A phenylalanine projects from a helix of the target, a Pop8-like domain-containing protein of ribonucleases P/MRP from caridean shrimp. Around it lies a largely nonpolar surface bordered by positive charges, and the binder facing this site is a nanobody. Every structure and effect described here is a model's prediction, plausible but untested by experiment.

Target sequence: MKELECRNWYMRVVMEYDQKILPCSMTASLVKFFMKSAITTLFGEISSAFPLDILKFDEESKEVIIRVPKDNYAKVRAALTLCSATMLEGAIIPIIYTVEQASSCLISLDGPQKQLA

Starting nanobody: QVQLQESGGGLVQAGGSLRLSCAASGTISSSDNMGWYRQAPGKQREWVAGILSDGLTIYADFVKGRFTISRDNAKNTVFLQMNSLKPEDTAVYYCNRLSPYGLEPDGPWGKGTQVTVSS

Numbering runs sequentially along each chain, without an antibody scheme. The phenylalanine is the target's Phe43, met by the binder's framework Trp47, CDR2 Ile58 and CDR3 Leu103. The binder's Leu52, Leu56 and Ile58 cover the target helix from Ala74 to Leu82, while its Asp54 and Asp61 form salt bridges with the target's Arg77 and Lys75, respectively. Each design is built on, and compared with, the best so far, called the working design.

## Design 1: positions 57 and 101

The Thr57Phe, Tyr101Glu variant is predicted to bind far more weakly than the starting nanobody. The binder's Thr57 only grazes the target's Ala74, while its Tyr101 rests against the target's Ser84. The variant has no reliable pose, so whether the added bulk or the new charge is responsible remains open.

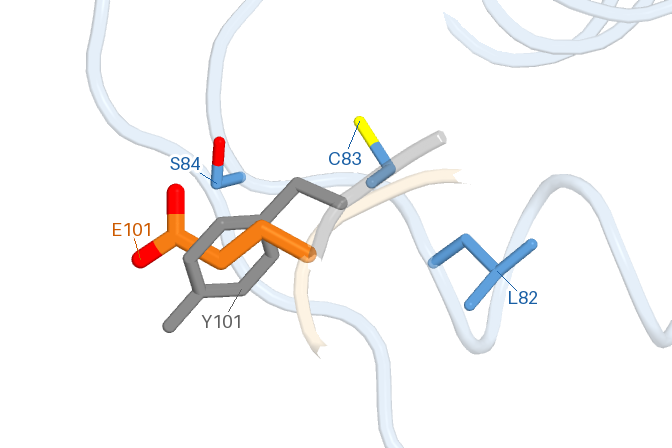
Tyr101Glu near target Leu82, Cys83 and Ser84, overlaid on the earlier pose, with the old side chain gray, the new orange and the target blue. The close-ups each come from a single predicted structure, whose polar contacts are dashed; only those that persist from model to model count as bonds in the text.

## Design 2: positions 59 and 101

In silico, Tyr59Leu with Tyr101Met should lower affinity. Binder position 59 brushes the target's Lys75 with either side chain. Met101 trades the tyrosine's packing against target Ser84 for glancing contacts with Leu42, Leu82 and Ser84, suggesting that a flexible chain settles less well here than the ring.

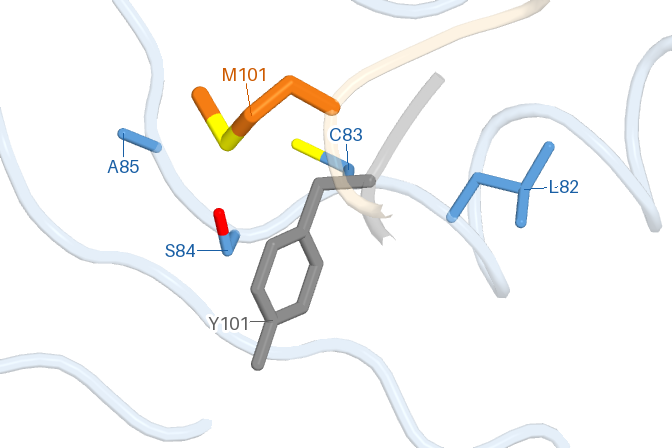
Tyr101Met beside target residues Leu82 to Ala85.

## Design 3: positions 52, 57, 58 and 101

The model suggests that Leu52Trp, Thr57Tyr, Ile58Tyr and Tyr101Arg leave affinity far lower than before. In the working design, Leu52 lies against the target's Ala78, Thr81 and Leu82, and Ile58 against its Phe43, Ala74 and Ala78. Larger rings may crowd this shared surface, though the variant cannot be placed with confidence.

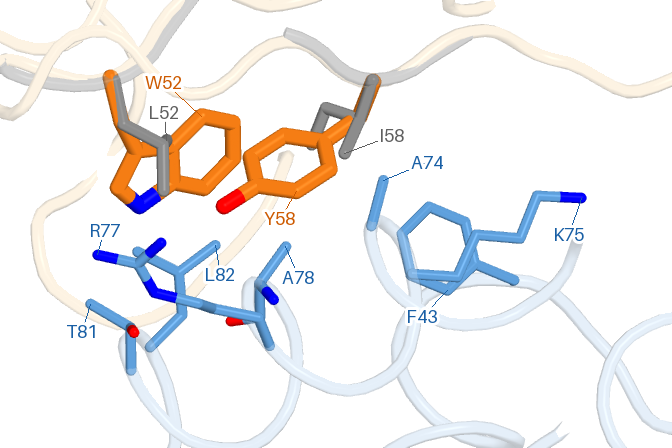
Ile58Tyr and Leu52Trp overlaid on the earlier pose, near target Phe43, Ala78 and Leu82.

## Design 4: positions 52, 58 and 100

For the Leu52Ile, Ile58Leu, Pro100Arg variant, we'd expect much weaker binding. No dependable pose emerges. The isomer swaps preserve hydrophobicity but move the branch points of well-packed side chains, while arginine puts a charge where the binder's rigid Pro100 skims the target's nonpolar Leu82. Either change could be costly.

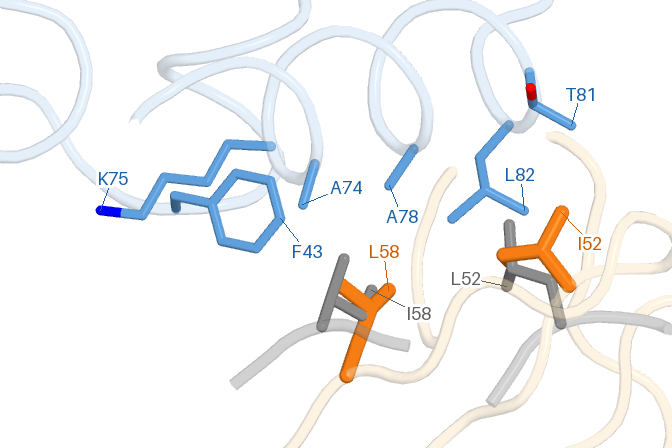
Ile58Leu and Leu52Ile with target Phe43, Ala78, Thr81 and Leu82.

## Design 5: positions 56, 57 and 102

If Leu56Met, Thr57Ser and Gly102Ala are introduced, the predicted verdict for binding is severe impairment. The binder's Leu56 sits against the target's Ala74, Arg77 and Ala78, and its Gly102 lightly touches target Leu42 and Leu82. The variant's pose is uncertain, and the contacts do not explain why such mild substitutions cost so much.

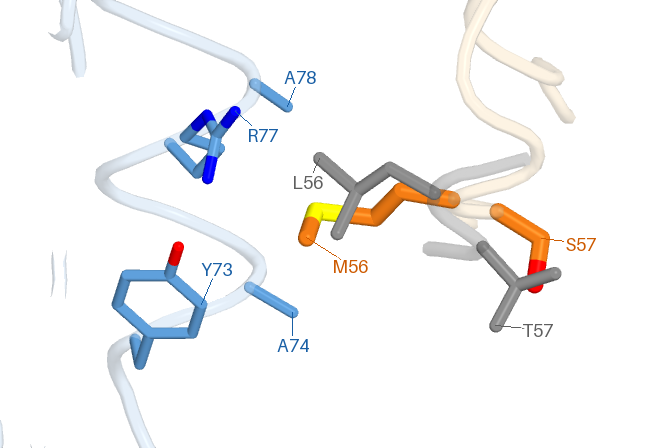
Leu56Met and Thr57Ser beside target Tyr73, Ala74, Arg77 and Ala78.

## Design 6: positions 54, 100, 102 and 103

The variant carrying Asp54Thr, Pro100Ile, Gly102Met and Leu103Tyr is expected to bind far more weakly than the working design. Threonine cannot reproduce Asp54's salt bridge to the target's Arg77, and tyrosine replaces a leucine fitted against target Leu42 and Phe43. Both are plausible losses, but there is no trustworthy pose to check.

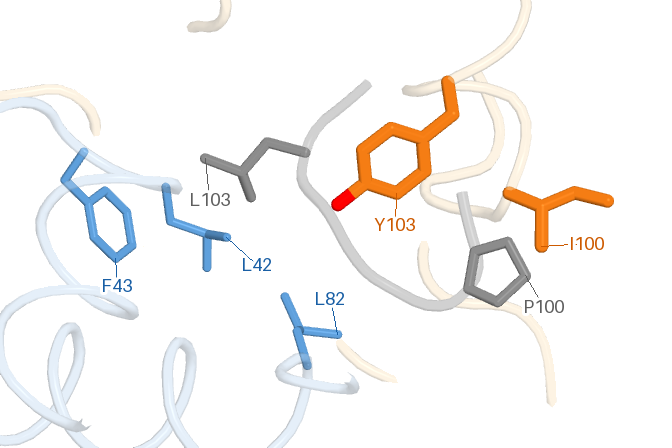
Leu103Tyr and Pro100Ile overlaid on the earlier pose, near target Leu42, Phe43 and Leu82.

## Design 7: positions 33, 52, 58 and 59

In silico, Asn33Tyr, Leu52Tyr, Ile58Phe and Tyr59Trp should sharply lower affinity. The binder's Asn33, in CDR1, just reaches the target's Leu82, which Leu52 also contacts. Tyrosines at both positions may compete for space, but the model finds no convincing arrangement, and no substitution can be singled out.

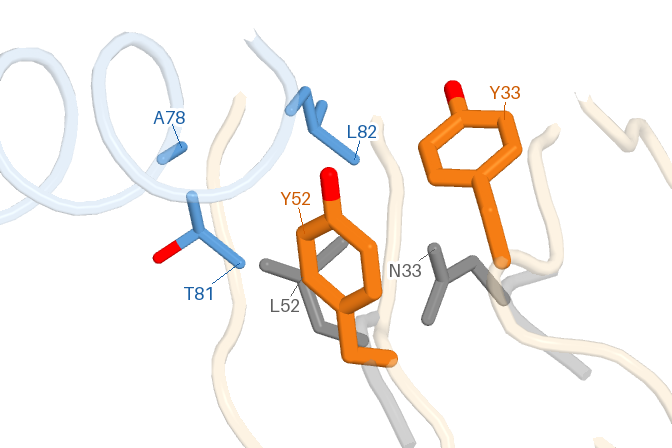
Leu52Tyr and Asn33Tyr overlaid on the earlier pose, near target Ala78, Thr81 and Leu82.

## Design 8: positions 58 and 102

The model suggests that Ile58Lys with Gly102Ala leaves affinity far lower, with no settled pose. Lysine brings a charge to the nonpolar patch that Ile58 covers around the target's Phe43, where burying it is probably expensive. Gly102Ala also appears in design 5, however, and may contribute.

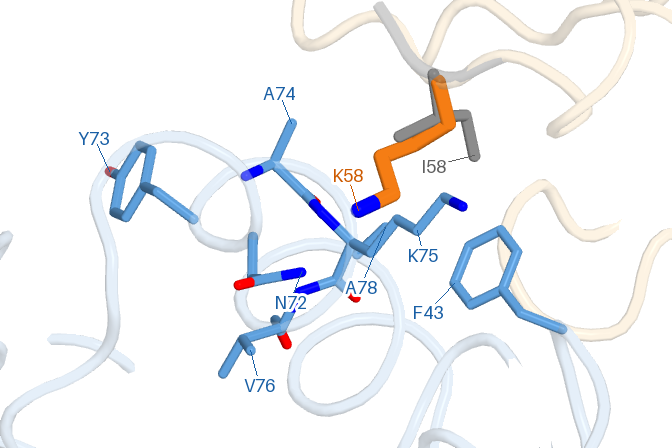
Ile58Lys overlaid on the earlier pose, near target Phe43, Ala74, Lys75 and Ala78.

## Design 9: positions 56 and 59

For the Leu56Phe, Tyr59Trp variant, we'd expect much weaker binding. Both side chains grow, one where Leu56 meets the target's helix and one where Tyr59 grazes its Lys75, and the pose becomes unreliable. Tyr59Trp recurs from design 7, which casts suspicion on it. The starting nanobody remains the working design.

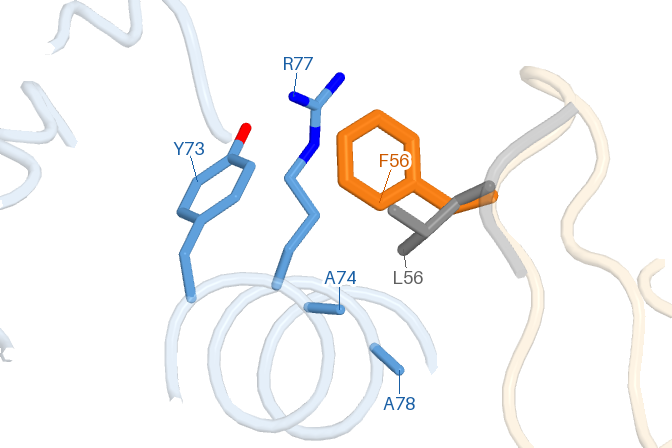
Leu56Phe beside target Tyr73, Ala74, Arg77 and Ala78.

## Design 10: positions 33 and 58

If Asn33His and Ile58Phe are introduced, the predicted verdict is improved binding. His33 presses against the target's Leu82, which asparagine scarcely reached, and the binder's unchanged Leu98 joins it. Phe58 keeps contact with target Phe43 and Ala78 but gives up Ala74. Better burial of Leu82 and aromatic contact with Phe43 may both help, so Ile58Phe alone seems unlikely to account for design 7. This becomes the working design.

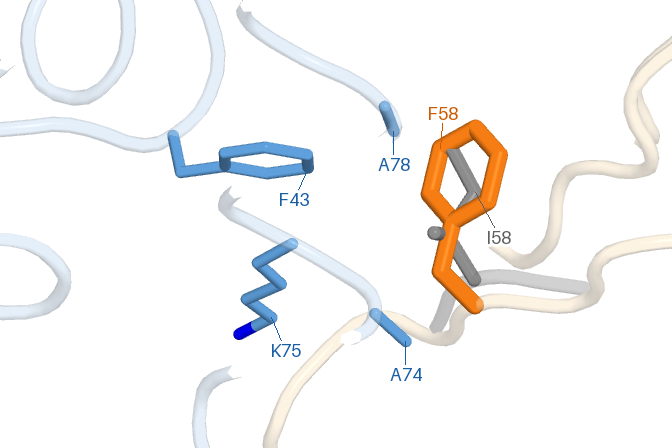
Ile58Phe with target Phe43, Ala74, Lys75 and Ala78.

## Design 11: positions 56, 58 and 101

The Leu56Lys, Phe58Tyr, Tyr101Leu variant is predicted to bind far more weakly than the new working design. Lysine puts a positive charge where Leu56 contacts the target's Arg77, and tyrosine adds a hydroxyl near target Phe43 and Ala78. Repulsion and a buried polar group are reasonable suspects, although the pose is too uncertain to confirm either.

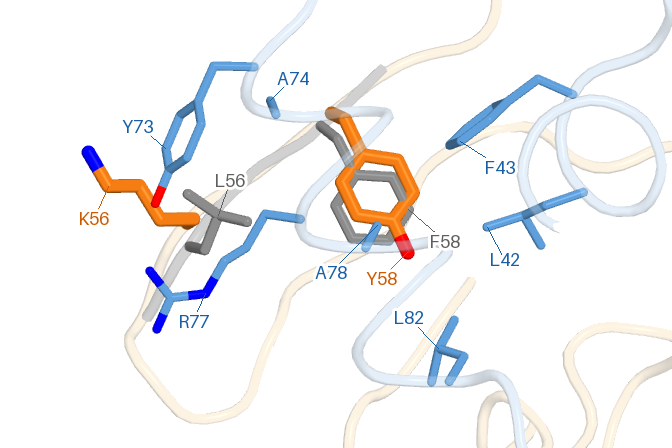
Phe58Tyr and Leu56Lys with target Phe43, Ala74, Arg77 and Ala78.

## Design 12: positions 52, 100, 101 and 103

In silico, Leu52Arg, Pro100Gly, Tyr101Phe and Leu103Met should greatly lower affinity. Arginine replaces a leucine resting on the target's Thr81, while glycine and methionine may loosen the CDR3 stretch that meets target Leu42 and Phe43. Without a credible pose, these effects cannot be separated.

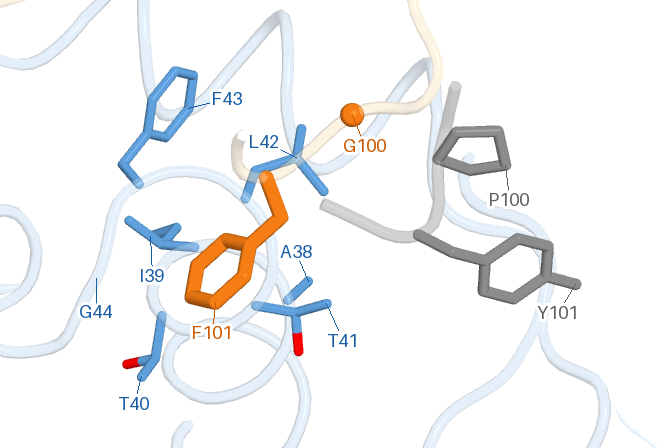
Tyr101Phe and Pro100Gly overlaid on the earlier pose, near target Thr41, Leu42 and Phe43.

## Design 13: positions 54, 56, 58 and 101

The model suggests that Asp54Ile, Leu56Ala, Phe58Val and Tyr101His leave affinity far lower than before. The variant gives up the acid paired with the target's Arg77 and shrinks the side chains covering its Ala74, Ala78 and Phe43. Too little grip may remain, consistent with its poorly defined pose.

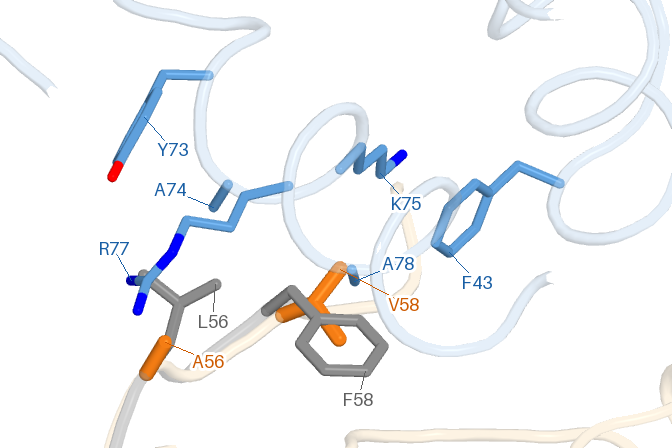
Leu56Ala and Phe58Val overlaid on the earlier pose, near target Phe43, Ala74, Arg77 and Ala78.

## Design 14: positions 53, 56 and 57

For the Ser53Ala, Leu56Phe, Thr57Pro variant, we'd expect stronger binding than the working design's. Phe56 retains the leucine's contacts with target Ala74 and Arg77 and extends to Tyr73. Binder position 53 still makes no lasting contact, and Pro57 skims Ala74 as threonine did. The broader ring is the visible gain, though proline may also stiffen CDR2. All three substitutions are carried forward, and Tyr59Trp now looks the likelier liability in design 9.

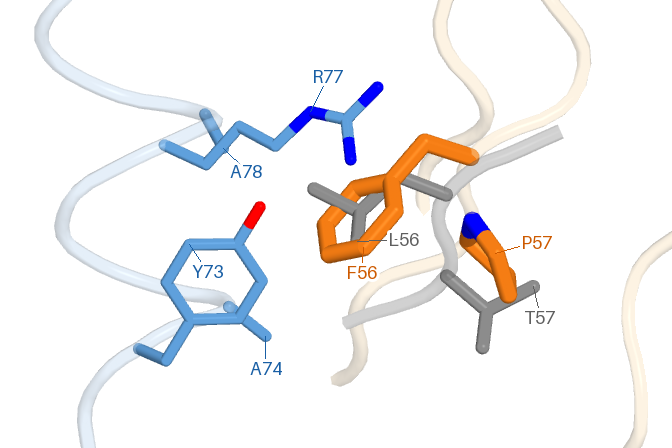
Leu56Phe and Thr57Pro beside target Tyr73, Ala74, Arg77 and Ala78.

## Design 15: positions 56 and 100

If Phe56Asp and Pro100Leu are introduced, the predicted verdict is severely impaired binding. Asp56 forms a salt bridge with the target's Arg77 but loses the ring's packing along Tyr73, Ala74 and Arg77. Leu100 brushes target Leu82 and Ser84, where proline brushed Thr41, Leu42 and Leu82, and the binder's Tyr101 gains contact with target Ala85. The new ion pair apparently cannot repay the lost packing, the lost proline, or both, and the working design stands.

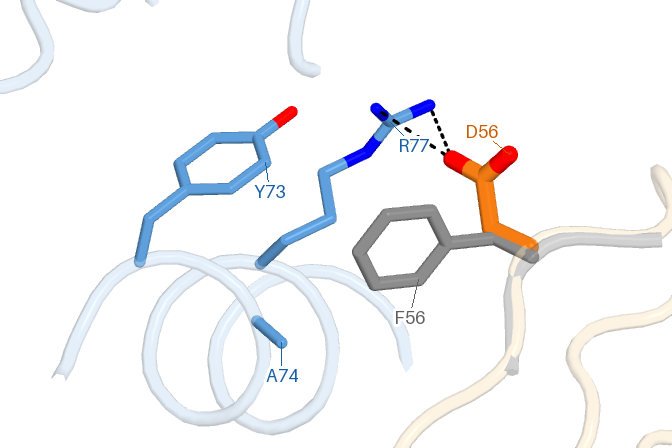
Phe56Asp with target Tyr73, Ala74 and Arg77.

## Design 16: positions 99, 101, 102 and 104

The Ser99Gly, Tyr101Asn, Gly102His, Glu104Tyr variant is predicted to bind more strongly than the working design. By this stage the binder's Tyr101 only grazes target Thr41 and Leu42. Asn101 instead lies against the target's Cys83, makes a main-chain hydrogen bond with the backbone of Leu82, and hydrogen-bonds to Ser84 and the backbones of Ser84 and Ala85.

The binder's Gly99 lightly touches target Leu82 where serine touched Leu42, His102 skims Leu42 as glycine did, and position 104 still has no steady contact. A compact amide seems to suit the target's available backbone groups, though the neighboring substitutions may help position it. All four are kept.

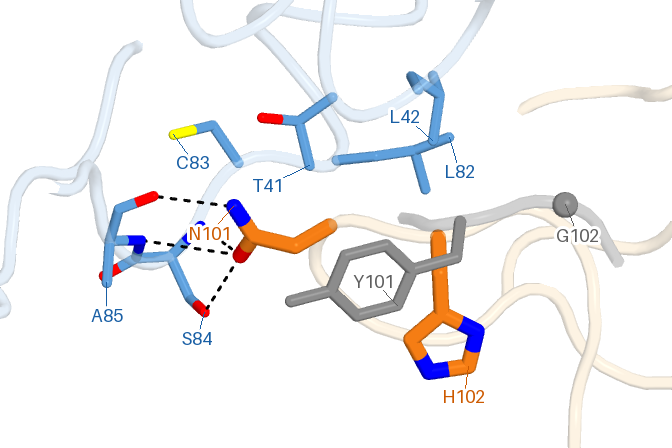
Tyr101Asn and Gly102His near target Leu42 and Leu82 to Ala85, with the old binder overlaid on the new pose.

## What the target asks of a binder

Design 16 is the best overall, with a confidently modelled interface and predicted binding far stronger than at the start.

Final nanobody: QVQLQESGGGLVQAGGSLRLSCAASGTISSSDHMGWYRQAPGKQREWVAGILADGFPFYADFVKGRFTISRDNAKNTVFLQMNSLKPEDTAVYYCNRLGPNHLYPDGPWGKGTQVTVSS

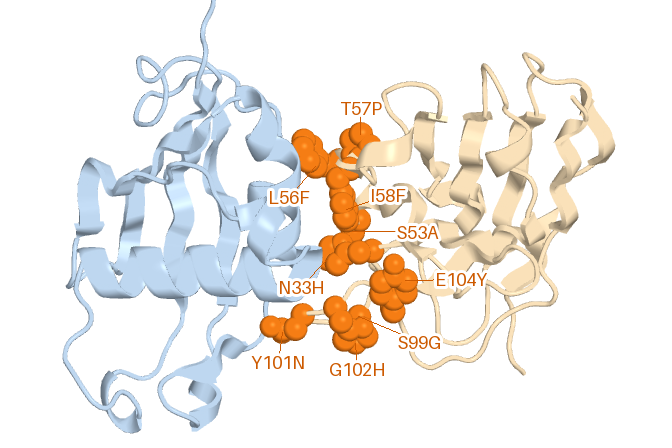
The final complex, with the target pale blue, the binder pale orange and the substituted side chains as orange spheres.

The predictions favor a nonpolar center with polar edges. The binder's Trp47, Phe58 and Leu103 surround the target's Phe43; its His33 and Leu98 cover target Leu82; and its Leu52 and Phe56 lie along the helix from target Tyr73 to Thr81. At the margins, the binder's Asp54 and Asp61 pair with the target's Arg77 and Lys75, and its small, polar Asn101 hydrogen-bonds to the target segment from Leu82 to Ala85.

They disfavor designs that put charge at binder positions 52, 56 or 58, shrink 56 and 58, remove Asp54, place tryptophan at 59, or replace Leu52, Pro100 or Leu103. These warnings all come from combined substitutions and need caution: the phenylalanines at 56 and 58 each appear in a much poorer design as well as in the best.